# A minibinder against a RelE/StbE family toxin

The target was a RelE/StbE family addiction module toxin from Lactobacillales.

Target sequence: MKIRQTPAFKRDLKRYKKKHYDITKVKVAVECIISKDTYKLKTVYKDHSLKGNWQGYRELHIEDDWLLIYKIEKESITLVLTRTGKHDDLFD

Starting binder, 63 residues: NNNDNVDQTVEITPAFMREAIRRGRAALRRRRGEAKSPKHEARMLLAFIILGIVDMTFAIFLF

Backbone model:
């Protein structure tokens, strides 16, 4: 298995760390993805697939307005951490 | 010094997994006595191993 972090995701994390957000919450969400805890993803994180230009991506809520966007590439067995941050930062 | 303009990819190799297991066992030892059963202890160990995988993954690109 591979875990890939996009340039945008890395920049998102650095920005949120500088703003004193608790980035360990991102780590805990990623633990949930890796463990394939689908019940917790659905119930705690409100995990769901995205549509349109984001077809093939998933989104979960670290907090109500703090999102993690990721993708599972099944052919390469890769978790792609794509973006994280407040809704307005990601979709602006 | 990370280059924020490139992907950071970590492969979970056997060596990477051995270190994650070592960290998980160490974390469990620090929490000795909190397990309520052998099954609960196994779940705790698995959780600490996954935490170790994620910590090692995030540490790589923060340096």
């Amino acid at each position: 298995m591979k875990i890939r972090q996009t340039p945008a995701f890395k920049r998102d994390l650095k920005r949120y760390k500088k703003k004193h957000y608790d980035i360990t919450k991102v780590k805990v969400a990623v633990e949930c993805i890796i463990s394939k805890d689908t019940y917790k993803l659905k119930t705690v994180y409100k995990d769901h697939s995205l549509k349109g230009n984001w077809q093939g991506y998933r989104e979960l809520h670290i907090e109500d307005d703090w999102l993690l966007i990721y993708k599972i590439e099944k052919e390469s067995i890769t978790l792609v951490l794509t973006r994280t941050g407040k809704h307005d930062d990601l979709f602006d | 010094n990370n280059n924020d303009n490139v992907d950071q990819t970590v492969e979970i190799t056997p060596a990477f997994m051995r270190e994650a297991i070592r960290r998980g066992r160490a974390a469990l030892r620090r929490r000795r006595g909190e397990a309520k059963s052998p099954k609960h202890e196994a779940r705790m160990l698995l959780a600490f191993i996954i935490l170790g995988i994620v910590d090692m993954t995030f540490a790589i690109f923060l340096f």

All structures and binding outcomes described here were computed, and none was measured in an experiment.

The starting design met the target with a strand and a helix. Binder Q8, V10 and I12 paired backbone to backbone with target Q5, I3 and M1. The binder's second helix laid I50, L51 and V54 against the target helix running from K27 to S35, with binder F58 and F61 reaching toward target L13. The binder's N-terminal loop lay beside target K10, R11 and K14.

Each round was compared with the reference, the best design up to that point. Mutations always refer to the binder.

## Round 1: D7->P + L46->R

Binder D7, just before the strand, rested against target R4, while L46 in the binder's second helix had no lasting contact. Predicted affinity rose sharply, and the double mutant became the reference.

The new proline lay against target P7, and R46 hydrogen-bonded to the backbone of target S35. Binder Q8 and T9 gained hydrogen bonds to target Q5 and R4, although binder V6 lost one to target K10. Proline restricts the backbone and may have steadied the entry to the strand, but neither mutation was tested alone.

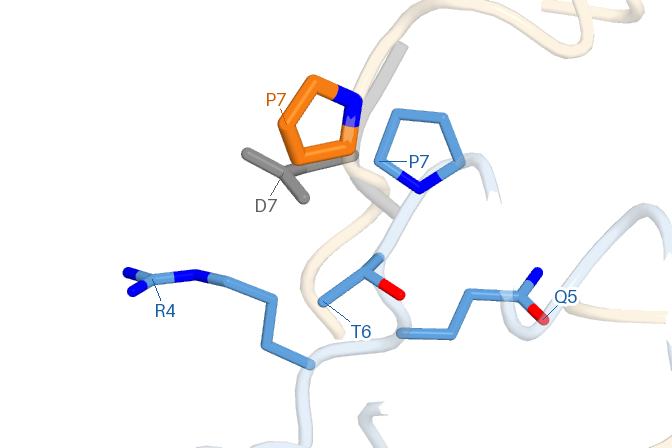
D7->P near target R4, Q5 and P7, with the old side chain gray, the new one orange and target residues blue. In every panel, a dashed line is a polar contact in that particular model; the discussion ignores those that don't recur across predictions.

## Round 2: F58->V

In the second helix, binder F58 sat among target F9, L13, V26, K27, V30 and L81. With valine there, predicted affinity fell steeply, and the mutation was dropped.

The variant could not be placed reliably on the target. A small, branched side chain probably could not fill the largely hydrophobic pocket that had held the ring.

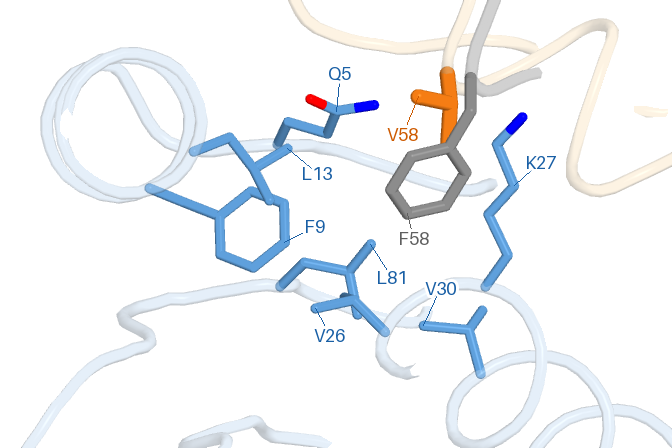
F58->V among target F9, L13, V26, K27, V30 and L81.

## Round 3: D4->V

Binder D4, in the N-terminal loop, made a salt bridge with target K14 and a backbone hydrogen bond to target R11. Predicted affinity held steady, so the reference stood.

Valine only grazed target P7, K10 and R11. The lost polar contacts may have been worth little, as is common where water competes for them.

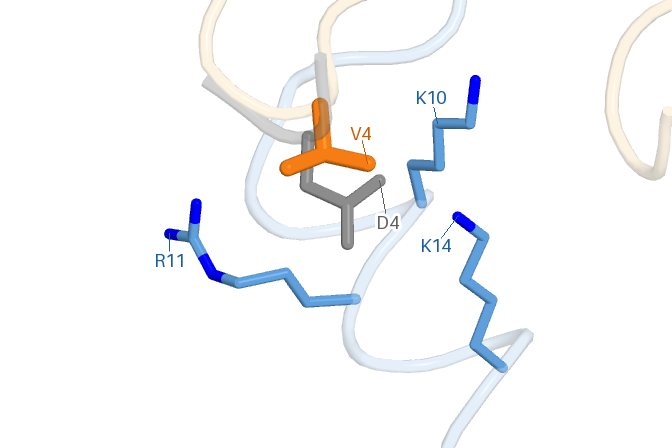
D4->V beside target K10, R11 and K14.

## Round 4: N5->L + L51->F

Binder N5 hydrogen-bonded from the loop to target R11, and L51 leaned from the helix onto target E31. The pair left predicted affinity about the same and was not kept.

Leucine merely brushed target P7, and binder D4 lost some of its contact with target R11 and K14. Phenylalanine still met target E31, so the larger side chain found no new partner.

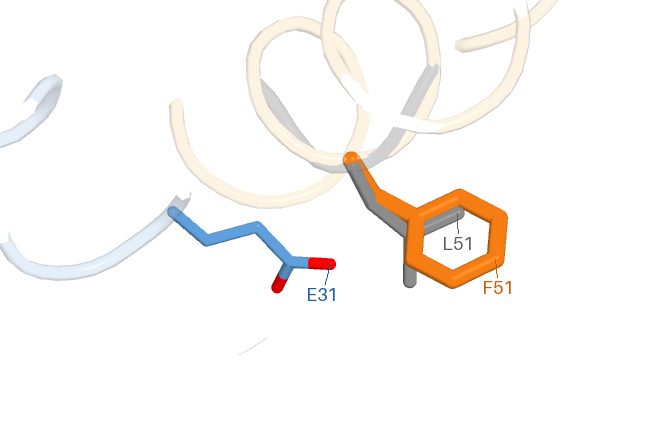
L51->F beside target E31.

## Round 5: D55->Y

Binder D55, in the second helix, formed a salt bridge with target K27. Tyrosine brought a large fall in predicted affinity, and aspartate stayed.

No dependable bound arrangement emerged. The mutation removed a charge, but it also put a bulky ring one turn from binder F58, so crowding was a possible cause.

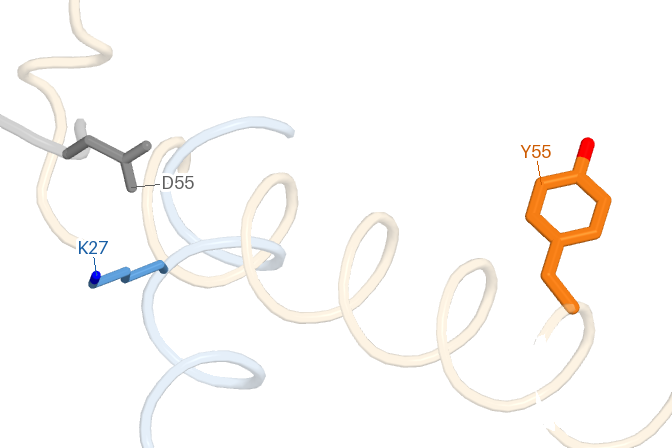
D55->Y near target K27, with the variant laid onto the earlier design's pose.

## Round 6: L51->K

Binder L51 presented a hydrophobic side chain to the acidic target E31. Predicted affinity rose with lysine, and this variant became the reference.

Lysine kept the contact with target E31, which now also lay close to binder D55. Its hydrocarbon stem could pack much as leucine had, while its positive tip plausibly suited the two nearby acids, although no salt bridge from it was seen.

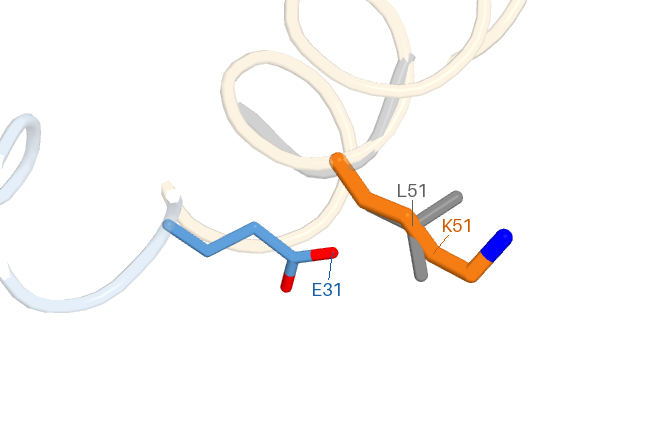
L51->K beside target E31.

## Round 7: D55->E

Binder D55 now lay near both its salt-bridge partner, target K27, and the like charge of target E31. Lengthening it made no appreciable difference to predicted affinity, and the reference was retained.

Glutamate preserved the bridge and escaped the close approach of like charges, while binder K51 gained a salt bridge to target E31. The contacts did not explain why this tidier arrangement brought no gain.

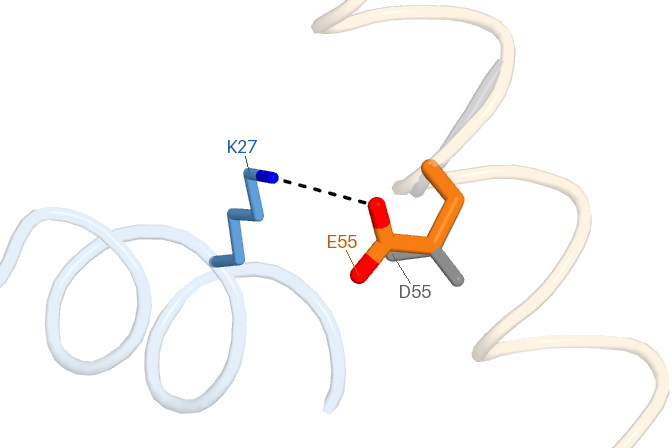
D55->E beside target K27.

## Round 8: N3->T

Near the binder's N-terminus, N3 scarcely reached target K10. Predicted affinity was essentially unchanged, and threonine was not adopted.

It did form a hydrogen bond to target K10. The cost of ordering a loose chain end may have cancelled the benefit.

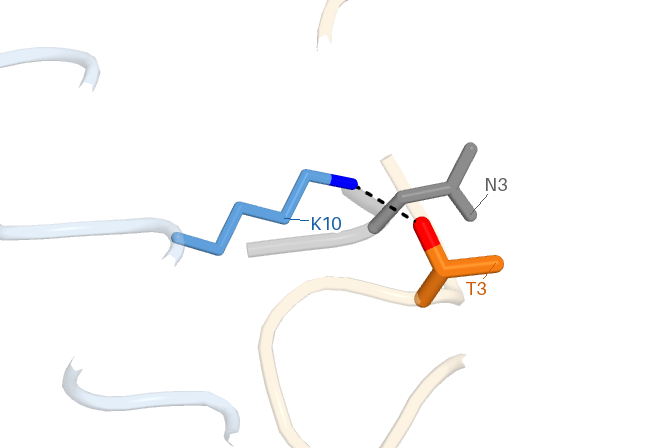
N3->T beside target K10.

## Round 9: R46->E

Binder R46 touched target S35 and hydrogen-bonded to its backbone. Reversing the charge left predicted affinity level, and arginine remained.

Glutamate made no persistent contact, so the bond to target S35 appeared dispensable. This pointed indirectly to the proline as the larger contributor in round 1, without establishing it.

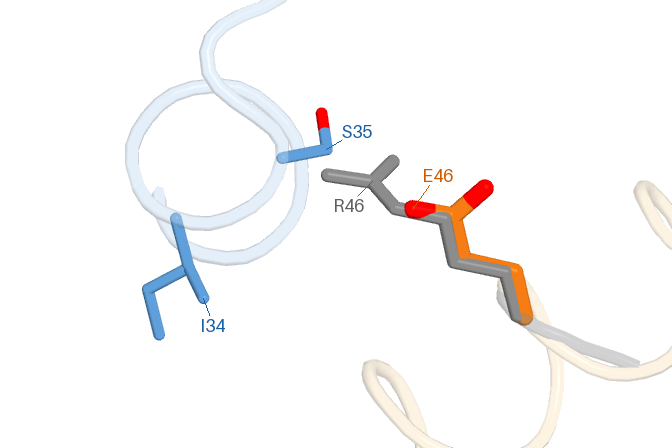
R46->E near target I34 and S35.

## Round 10: D55->H

This mutation removed the binder acid that paired with target K27 and sat near target E31. Predicted affinity hardly moved, and the reference stood.

Histidine had no stable partner on the target, but binder K51 formed a salt bridge with target E31, perhaps in compensation. The bridge to target K27 thus seemed optional here. Tyrosine's earlier penalty could have reflected its greater size or the absence of binder K51 at that stage.

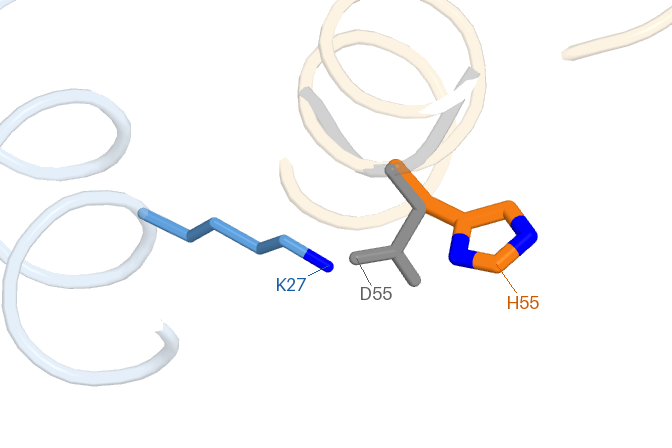
D55->H near target K27.

## Round 11: T57->W + L62->M

Toward the end of the binder's second helix, T57 contacted target I3 and L62 contacted target L13. Predicted affinity fell, and both mutations were discarded.

Tryptophan spread across target I3, Q5, V30 and L81, whereas methionine only skimmed target L13, K17 and I23. Binder F58 gained target I23 but lost target F9 and L13, and binder Q8 lost a hydrogen bond to target Q5. The indole may have displaced the neighbouring phenylalanine, though a cost from methionine could not be excluded.

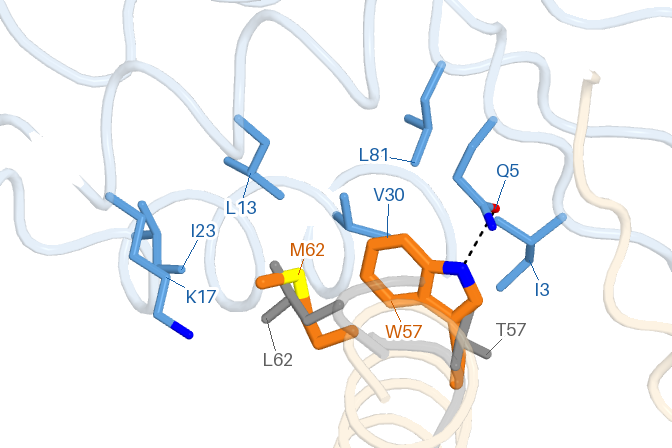
T57->W + L62->M among target I3, Q5, L13, K17, I23, V30 and L81.

## Round 12: D4->Y + T57->M

Binder D4 paired with target K14, and binder T57 lay against target I3. Replacing both made predicted affinity fall, so neither change was carried forward.

Tyrosine settled on target K10, and methionine remained on target I3. Binder T9 lost its hydrogen bond to target R4, and binder F58 again parted from target F9. The repetition suggested that a larger residue at binder position 57 disturbed the pocket, but both tests included a second mutation.

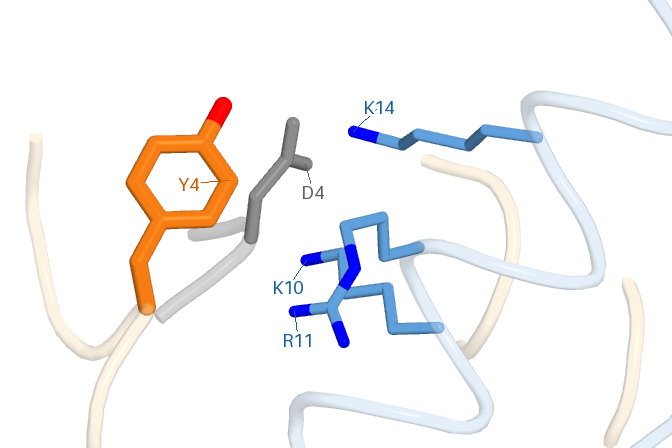
D4->Y beside target K10, R11 and K14.

## Round 13: V6->Y

Binder V6, in the N-terminal loop, made only glancing contact with target P7. Predicted affinity stayed where it was, as did the reference.

Tyrosine came no closer to engaging that proline, and its extra bulk probably faced solvent.

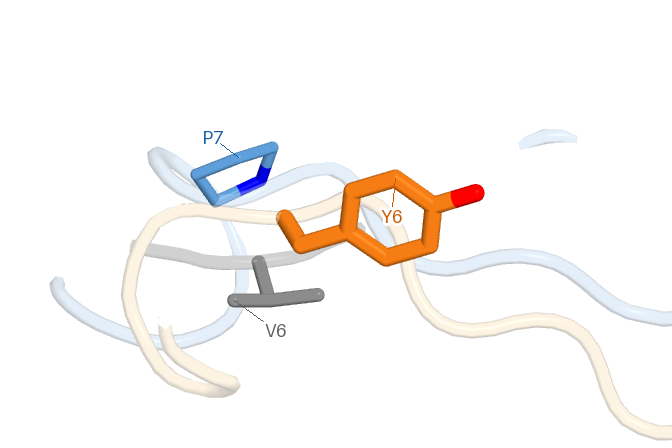
V6->Y near target P7.

## Round 14: L62->D

Binder L62 rested on target L13 at the edge of the hydrophobic pocket. Aspartate gave much the same predicted affinity and was not kept.

The acid made no sustained contact, while binder F63 came to lie on target K10, L13 and K14, possibly standing in for the leucine. Binder F58 lost target F9, and binder F61 lost a backbone hydrogen bond to target Q5. Separation from target F9 was therefore not always accompanied by a penalty.

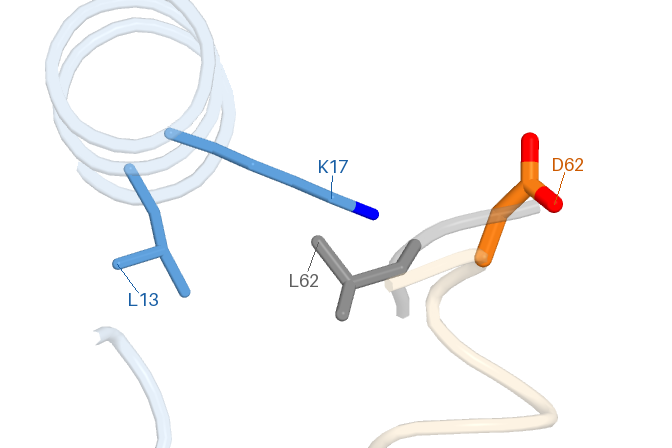
L62->D near target L13 and K17.

## Round 15: F58->V

This mutation recurred in the reference carrying K51, where binder F58 still touched target F9, L13, V26, K27, V30 and L81. Predicted affinity again fell a long way, and phenylalanine was retained.

Valine reached only target K27, and binder F61 lost its backbone hydrogen bond to target Q5. The missing hydrophobic contacts supported the idea of an underfilled pocket.

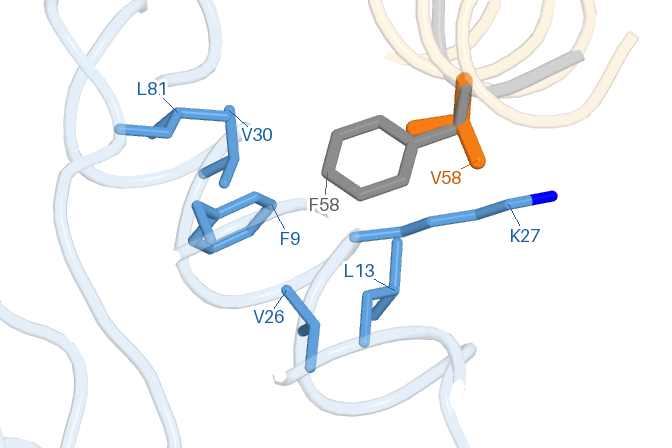
F58->V among target F9, L13, V26, K27, V30 and L81.

## Round 16: G52->A

Binder G52 sat in the second helix without a regular target contact. No real change in predicted affinity followed, and glycine stayed.

Alanine did not engage the target either. It generally favors a helix more than glycine does, but any such benefit went unseen.

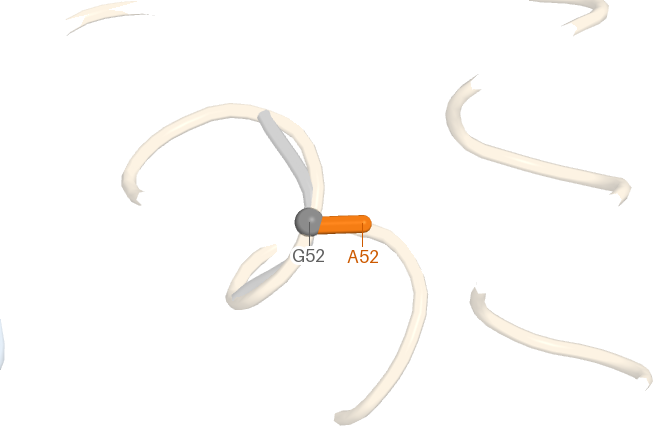
G52->A, with no target residue close enough to be drawn.

## Round 17: Q8->R + V10->E

In the binder strand, Q8 and V10 paired with the backbones of target Q5 and I3, and Q8 made a further hydrogen bond to target Q5. Predicted affinity fell drastically, and the pair was rejected.

The variant had no trustworthy position on the target. Backbone bonds do not require particular side chains, but valine favors a strand and glutamate is costly to bury, while arginine could have been repelled by nearby target K10. Either mutation, or both, may have undone the pairing.

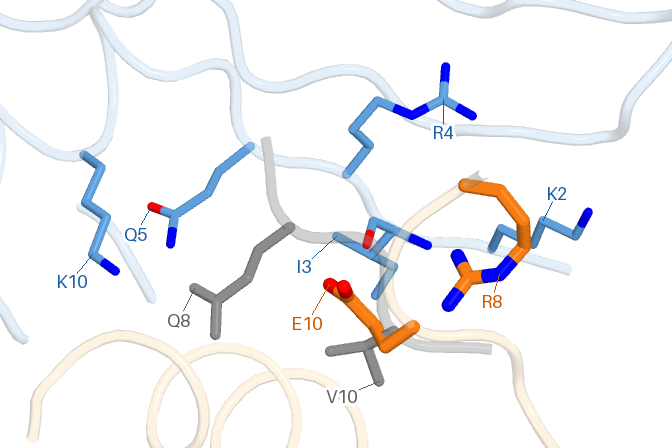
Q8->R + V10->E near target I3, Q5 and K10, with the variant laid onto the earlier design's pose.

## Round 18: I12->M

Just past the strand, binder I12 lay against target M1 and shared a backbone hydrogen bond with it. Predicted affinity was little altered, leaving the reference in place.

Methionine kept both interactions and also reached target I3. Its greater flexibility may have offset the added packing.

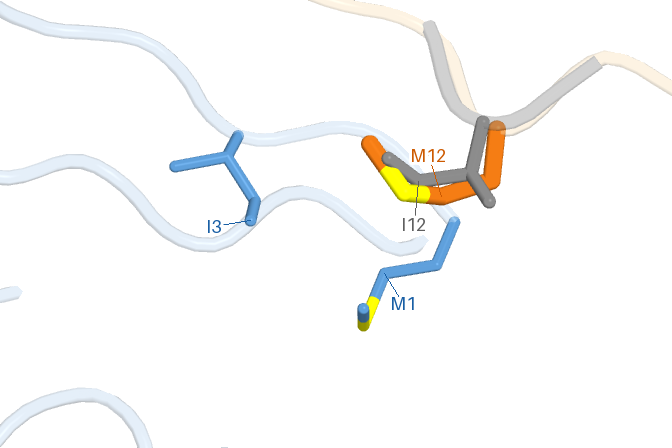
I12->M beside target M1 and I3.

## Round 19: D4->M + I12->M

Binder D4 held its salt bridge to target K14, and binder I12 adjoined target M1. With two methionines, predicted affinity remained comparable, and neither was adopted.

Binder M4 gave up the bridge and lightly touched target P7 and R11, while binder M12 behaved as before. The loop's salt bridge again seemed to count for little.

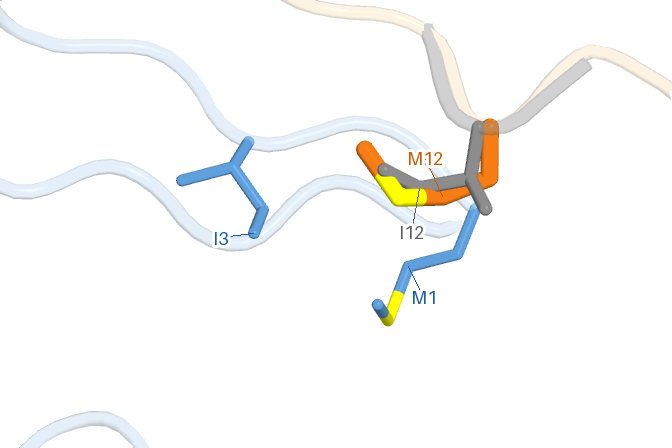
I12->M beside target M1 and I3.

## The final design: D7->P + L46->R + L51->K

The best design was the reference from round 6, with a confidently modelled interface and predicted affinity far above that of the start.

Final sequence: NNNDNVPQTVEITPAFMREAIRRGRAALRRRRGEAKSPKHEARMLRAFIIKGIVDMTFAIFLF

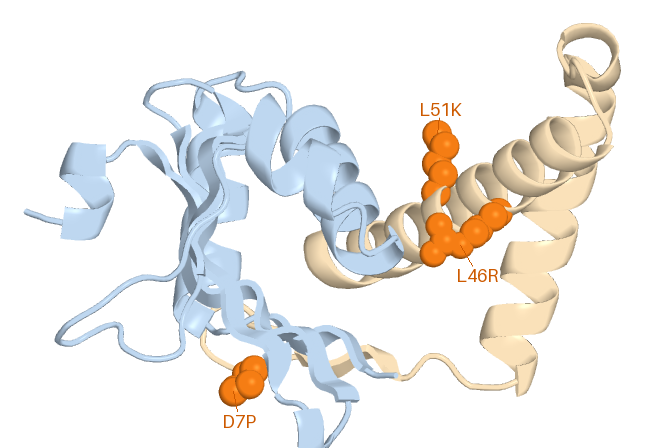
The whole final complex, with the target pale blue, the binder pale orange and side chains that differ from the start as orange spheres.

## What this target wants from a binder

The predictions favored a large hydrophobic anchor, here phenylalanine, at binder position 58 in the pocket around target L13, V26, V30 and L81. They also favored an intact pairing with target M1 to Q5, using binder Q8, V10 and either isoleucine or methionine at 12. Lysine was preferred at binder 51, opposite target E31. Proline at binder 7 helped in combination with arginine at 46, though that arginine was replaceable.

On the binder, the changes to avoid were shrinking 58, charging 8 and 10 together, and placing tyrosine at 55, where either acid or histidine served alongside K51. Keeping 57 small appeared prudent, on the evidence of paired mutations only. Most substitutions at binder positions 3 to 6, like alanine at 52 and aspartate at 62, left predicted affinity about the same.